# Minibinder variants against YqeC from Dielma fastidiosa

The target is the selenium-dependent hydroxylase accessory protein YqeC from Dielma fastidiosa, or possibly one domain of it. The site comprises a strand near its C terminus, neighbouring helices and the C-terminal tail. All structures and binding effects described here are computed, and none is measured.

Target sequence: MIKRQCICVIGAGGKTSLIRLLMDKYKDRKVIVSTTVHMERPACMLVEKEDVNQVQKALMHENVIACVHDSRRGVTGFTKECLRQLYPLCDLMLIEADGNHNHPFKVDRDHEPSLVDFMTLGIAVLSMSAYGQSFAEAAYPAAFSAEYCQCEINDPIDEAAFIKAAKQLISRFNKTASCLLLTHCSKQTAAAARAIRRALDVEVIIWWEGEKEYEENSLCL

Starting binder, 65 residues: MKKKSNWFEFKDKIETDEGEKELTILYDIDNDRMIVEVDGEENDIELDDEEIEVVKEIFKLLFLR

Here is the predicted structure of the unmutated complex.
Amino acid sequence: MIKRQCICVIGAGGKTSLIRLLMDKYKDRKVIVSTTVHMERPACMLVEKEDVNQVQKALMHENVIACVHDSRRGVTGFTKECLRQLYPLCDLMLIEADGNHNHPFKVDRDHEPSLVDFMTLGIAVLSMSAYGQSFAEAAYPAAFSAEYCQCEINDPIDEAAFIKAAKQLISRFNKTASCLLLTHCSKQTAAAARAIRRALDVEVIIWWEGEKEYEENSLCL
Amino acid sequence: MKKKSNWFEFKDKIETDEGEKELTILYDIDNDRMIVEVDGEENDIELDDEEIEVVKEIFKLLFLR
């Protein structure tokens, strides 16, 4: 059984992948995808008019839709007021709430993120693919993120930087339930990912790439 | 057995007849399966129906609520 949820996704290096995963996992439920910024075009039916009746009609025929305005470089979202009116129509609303310009690491500036006040869960995303790369290469914005982490722009992004960035992103959700997602974890970054998790008070989910062994009697969901 | 897959890893705690235990949960996204490690080790533990529901509810906390 699922309660109605509104999930805001912020950060860098896997937000689109997480949204795509949740769209697929919950494809038997009513799902609305949108953004408060600019995001990549979702692979689902688009409803492009801010009209509650048109969205309701679309949901009669499609379980997963995007409520967005099409543009040359992707999509932009409906107004927050419209999204609030649409929320009761779905089981799950997914909102990409900041931009990372295809970088795997970021710290939010003062005007970021752009959240809705009815969100029920915040997910901050950071990619372990940024681990050991310089801020100049991997962070958005590079200079701002380096300065926030008390680093130089050509310094490597290390565990301390990840911890600082994660705390900053999570703090943007204030008192709303939240977690951190560490994406693109591999054997080479496993120790770092787990050390970052141990240093944080919030729930941390590690997204692994690679082989895992399991017993035949493993639980199925 | 070994399978290439996308996995989520997270931790939680449960109460058992033997006291509080820490679970490491490995969820196979692609095959909709999970592996549970108890106190850092995967055990040949037979979970009863009630314990299975507890693990499922813990997992739902983050995504499946």

Each trial mutates the working design, meaning the best binder so far.

## First strand and C-terminal loop

In trial 1, p.Glu9His/p.Lys11Arg/p.Arg33His is predicted to shift binding unfavorably. Beforehand, binder Glu9 forms salt bridges with target Arg194 and Arg197, binder Lys11 lies against that same Arg197, and binder Arg33 rests on target Tyr214 and Cys220. The variant cannot be placed reliably, so its contacts are unknown. Removing an acid beside the arginines is a plausible cost, but no mutation is isolated, and none is kept.

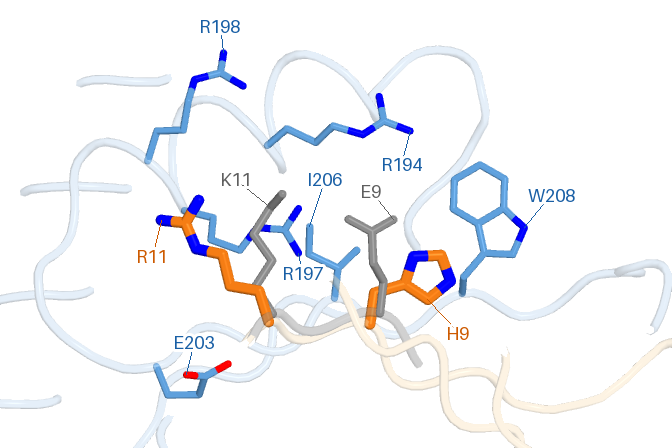
p.Glu9His/p.Lys11Arg near target Arg194, Arg197 and Trp208, with old side chains gray, new ones orange and target residues blue. Throughout, dashed lines are the polar contacts of just the one model drawn; the discussion ignores those that don't recur across predictions.

In trial 2, p.Lys11Ile is computed to bind better than the working design and is carried forward. Isoleucine preserves the packing against target Arg197 without bringing a positive charge next to it, which may relieve repulsion in this background. Binder Leu64 also gains contact with target Ile2.

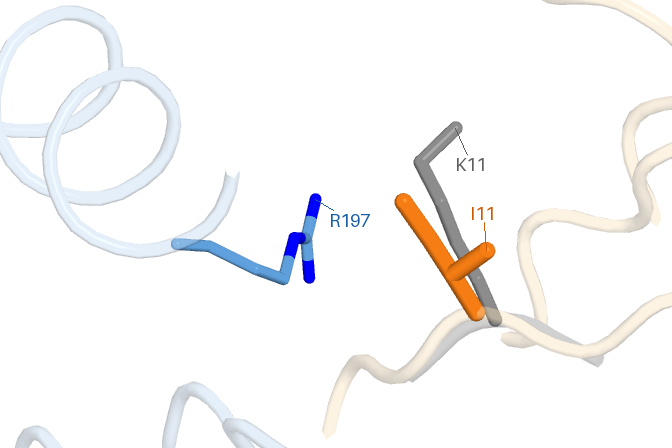
p.Lys11Ile beside target Arg197.

Trial 3, p.Leu64Phe, leaves predicted binding about unchanged. In the binder's C-terminal loop, leucine touches target Ile2 and Tyr26, and the larger ring additionally reaches Gln5 and Leu92. The wider contact brings no evident benefit, so leucine stays.

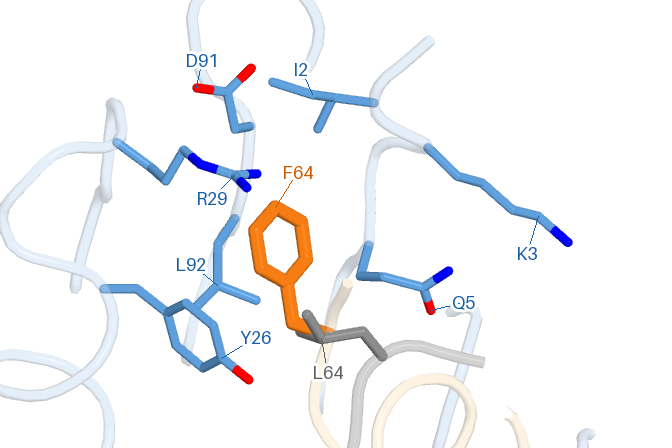
p.Leu64Phe near target Ile2, Gln5, Tyr26 and Leu92.

For the p.Leu26Glu/p.Arg33Phe/p.Arg65Val variant of trial 4, the interface is predicted to bind worse. On the binder's second strand, Glu26 replaces packing against target Lys212 with a salt bridge. On the third, Phe33 loses a hydrogen bond to target Tyr214 but contacts it, Ser218 and Cys220. Binder Val65 trades a backbone hydrogen bond to target Gln5 for packing around that residue. Elsewhere, binder Asn6 stops packing against target Leu21 and Trp207. The cost cannot be assigned to one mutation, and the set is dropped.

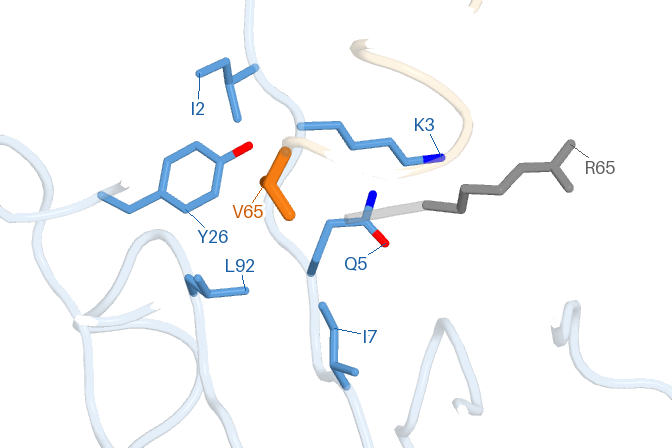
p.Arg65Val near target Ile2, Gln5, Tyr26 and Leu92, with the old binder superimposed on the new pose.

In trial 5, p.Phe63Ile leaves modelled binding roughly where it was and is not kept. This loop phenylalanine lies against target Ile205, whereas isoleucine only grazes target Tyr26 and Leu121. With small gains and losses elsewhere, the ring appears replaceable by another hydrophobic group.

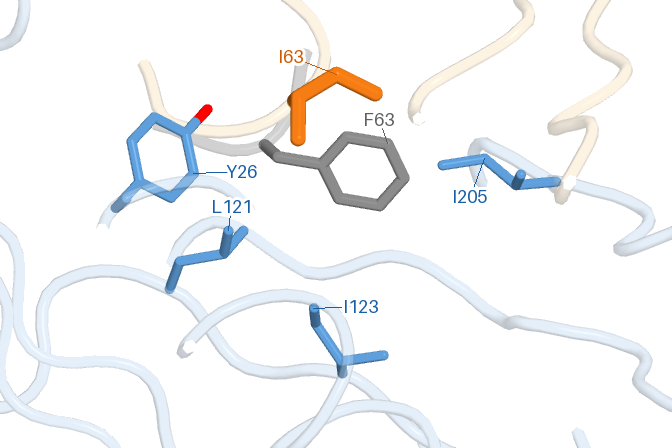
p.Phe63Ile among target Tyr26, Leu121, Ile123 and Ile205.

In trial 6, p.Trp7Tyr/p.Phe10Lys/p.Asp32Ser is computed to be worse than the working design, which stands. Binder Tyr7 keeps the backbone pairing with target Trp208 but lacks tryptophan's contact with target Tyr214. Binder Lys10 forms a salt bridge with target Glu203, which phenylalanine only brushes. Binder Ser32 gives up both a salt bridge to target Lys25 and a backbone hydrogen bond to target Leu221. The losses may outweigh the new charge pair, although the effects are not separated.

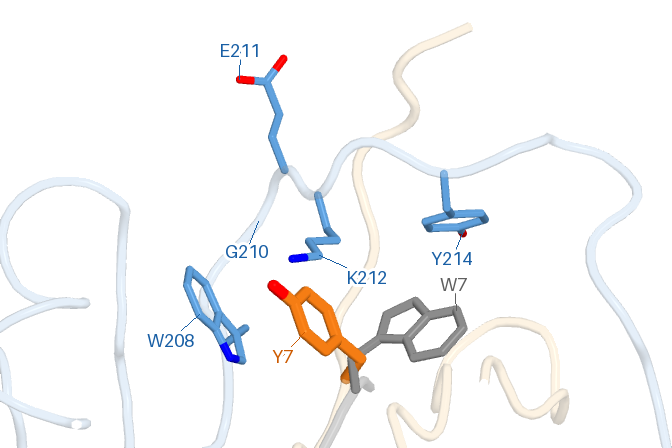
p.Trp7Tyr near target Trp208, Lys212 and Tyr214.

## Binder helix and the loop after the second strand

Modelling p.Phe59Val in trial 7 suggests better binding, and the mutation joins the working design. Phenylalanine at this helix position has no steady target contact in the preceding model, while valine sits against target Leu221. Binder Arg33 also gains hydrogen bonds and packing with target Ser218. The smaller side chain may let the target's tail settle more closely.

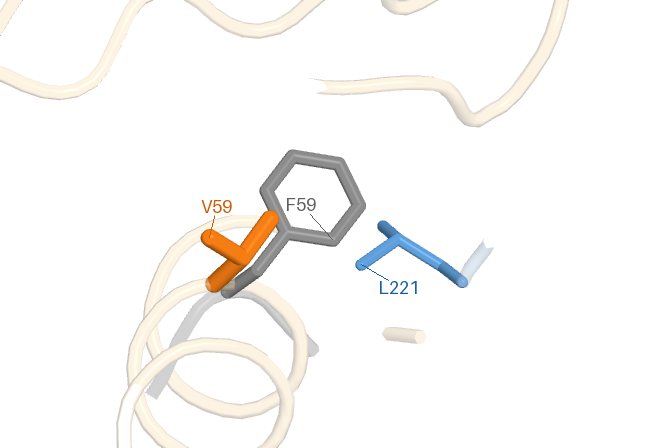
p.Phe59Val beside target Leu221.

For p.Ile29Thr, in trial 8, predicted binding is worse. Both residues make a backbone hydrogen bond to target Lys25, but only isoleucine packs against target Leu21 and Lys25. This helical surface seems to suit a larger, nonpolar side chain, and isoleucine remains.

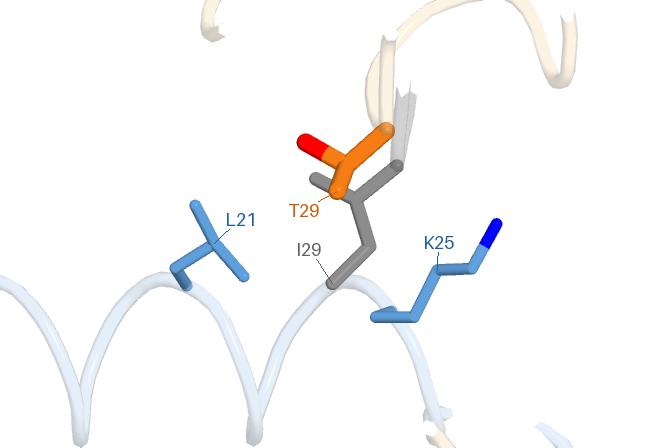
p.Ile29Thr beside target Leu21 and Lys25.

## Around the target's paired strand

In trial 9, p.Phe8Ile/p.Phe10Asn/p.Leu64Ala shifts predicted binding very unfavorably and is discarded. Binder Phe8 originally nestles among target Leu21, Leu181, Ile205 and Trp207, while binder Phe10 and Leu64 make only marginal contact. No dependable arrangement emerges for the variant. Loss of the Phe8 ring is a likely contributor, but is not tested alone here.

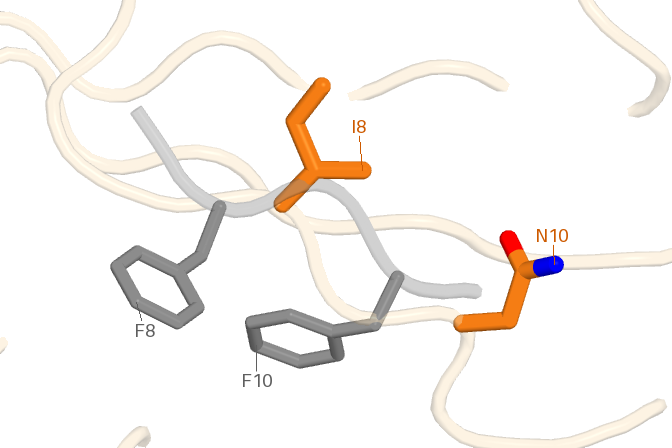
p.Phe8Ile/p.Phe10Asn, with the old binder superimposed on the new pose and no target residue near enough to draw.

In trial 10, p.Glu9Gln is computed to bind worse than the working design, so glutamate stays. Glutamine retains the backbone pairing with target Ile206 and the hydrogen bond to target Trp208, but loses the salt bridges to target Arg194 and Arg197. Because the side chains are similar in shape, the result points to the charge.

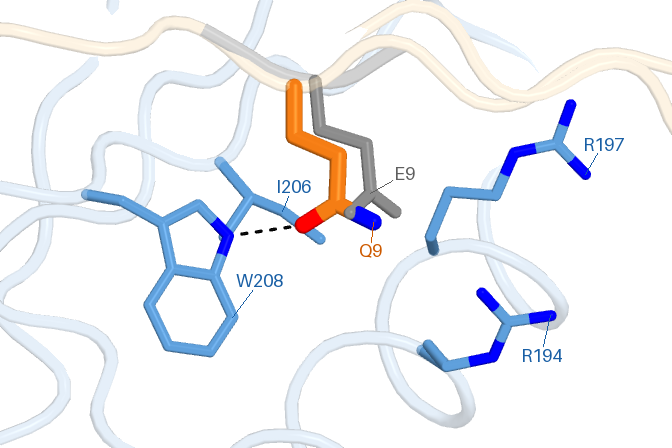
p.Glu9Gln near target Arg194, Arg197, Ile206 and Trp208.

Modelling p.Phe8Tyr in trial 11 suggests far poorer binding, and it is not adopted. The complex is too uncertain to assign new contacts. Tyrosine adds only a hydroxyl, which may be too bulky or too polar for the hydrophobic cluster that receives phenylalanine.

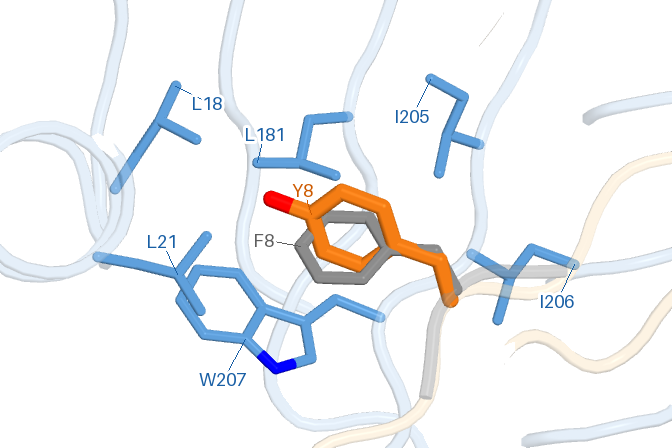
p.Phe8Tyr among target Leu21, Leu181, Ile205 and Trp207.

The p.Leu62Ser variant of trial 12 is expected to bind about the same, and leucine is retained. Serine turns a glancing contact with target Glu203 into a hydrogen bond, while some contacts with target Ser218 disappear. A hydrogen bond from a loop may gain little when it competes with water.

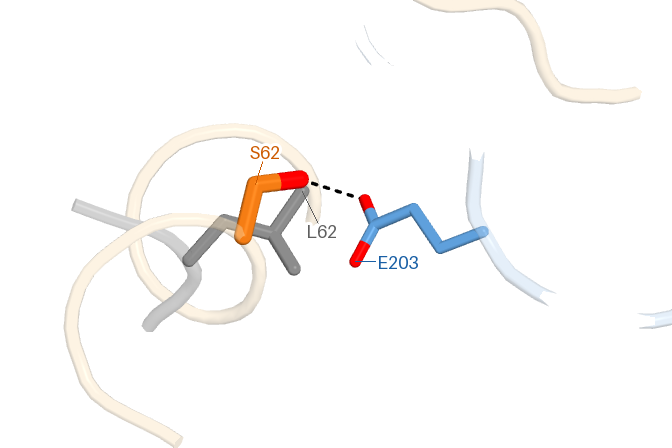
p.Leu62Ser beside target Glu203.

In trial 13, p.Ile11Lys/p.Glu15Lys/p.Asp30Asn shifts predicted binding very favorably, and all three mutations are carried forward. Binder Lys11 restores the like charge near target Arg197. Binder position 15, on the first strand, has no steady contact before or after, and loop position 30 only skims target Leu21 either way. Elsewhere, binder Phe10, Asn31 and Asp32 gain contacts with target Ile205, Tyr214 and Leu221, respectively. Contacts at the mutated positions do not explain the gain. The more positive net charge might contribute, and trial 2 cautions against crediting Lys11.

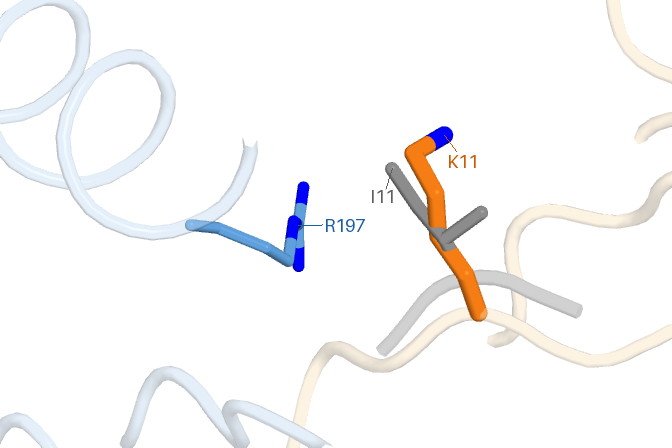
p.Ile11Lys beside target Arg197.

## The target's C-terminal tail

In trial 14, p.Lys56Glu is computed to be far worse than the working design and is dropped. From the binder helix, lysine hydrogen-bonds to the backbone of target Cys220 and lies along target Leu221, whereas glutamate holds no stable contact. Binder Tyr27 and Asp32 also lose their hold on that leucine. Repulsion from the target's terminal carboxylate may help loosen the tail.

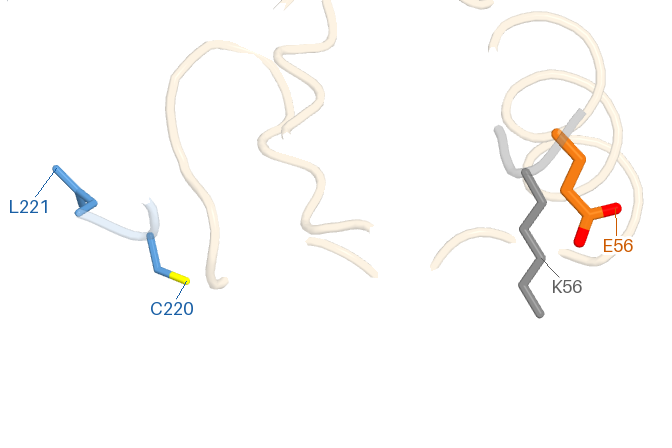
p.Lys56Glu near target Cys220 and Leu221.

Modelling p.Ser5Asn/p.Met34Thr/p.Ile35Trp in trial 15 suggests far poorer binding, and the set is not kept. Binder Asn5 still hydrogen-bonds to target Gly210, but without serine's backbone pairing. On the third strand, Thr34 pairs with target Leu221 instead of Leu219, which binder Val36 takes over. Binder Trp35 meets target Tyr214 and Cys220 in place of Ser218. The binder shifts, and the altered strand register may be the cost, although no single mutation can be blamed.

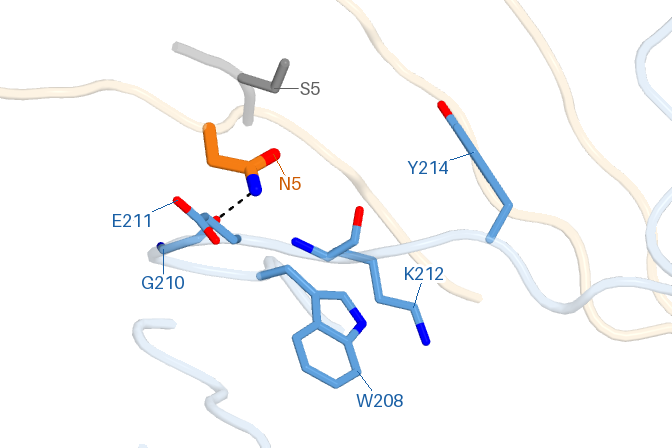
p.Ser5Asn near target Trp208, Gly210 and Lys212.

## The whole interface

The best design comes from trial 13 and is predicted to bind far better than the start. It carries p.Glu15Lys/p.Asp30Asn/p.Phe59Val, with position 11 back at lysine.

Final binder: MKKKSNWFEFKDKIKTDEGEKELTILYDINNDRMIVEVDGEENDIELDDEEIEVVKEIVKLLFLR

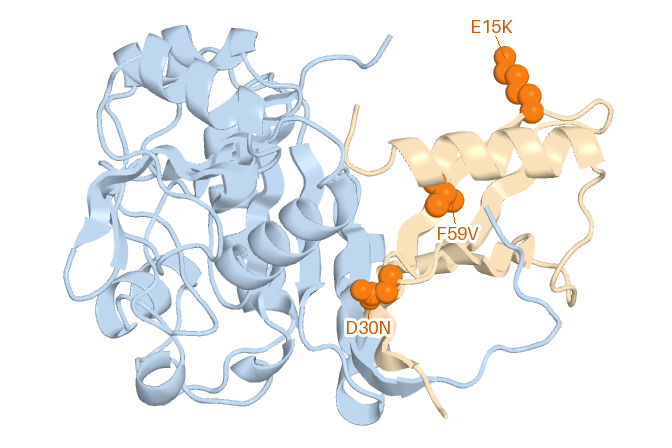
The final complex, with the target pale blue, the binder pale orange and side chains that differ from the start as orange spheres.

The predictions favor a binder that pairs its first strand with the target stretch from Ile206 to Lys212, and its third strand with the tail. Single mutations support Phe8 in the hydrophobic cluster, acidic Glu9 facing the target arginines, nonpolar Ile29 against the target helix, and basic Lys56 and compact Val59 at the tail. Grouped mutations give weaker support for retaining binder Trp7, Asp32 and Met34, and for including Lys15 with Asn30.

Binder positions 62 to 64 tolerate the single substitutions tried. Position 11 favors isoleucine when changed alone, yet accommodates lysine. The models disfavor a ring hydroxyl at binder position 8, loss of charge at 9, a smaller polar residue at 29 and an acid at 56, and they caution against disturbing the register of the tail.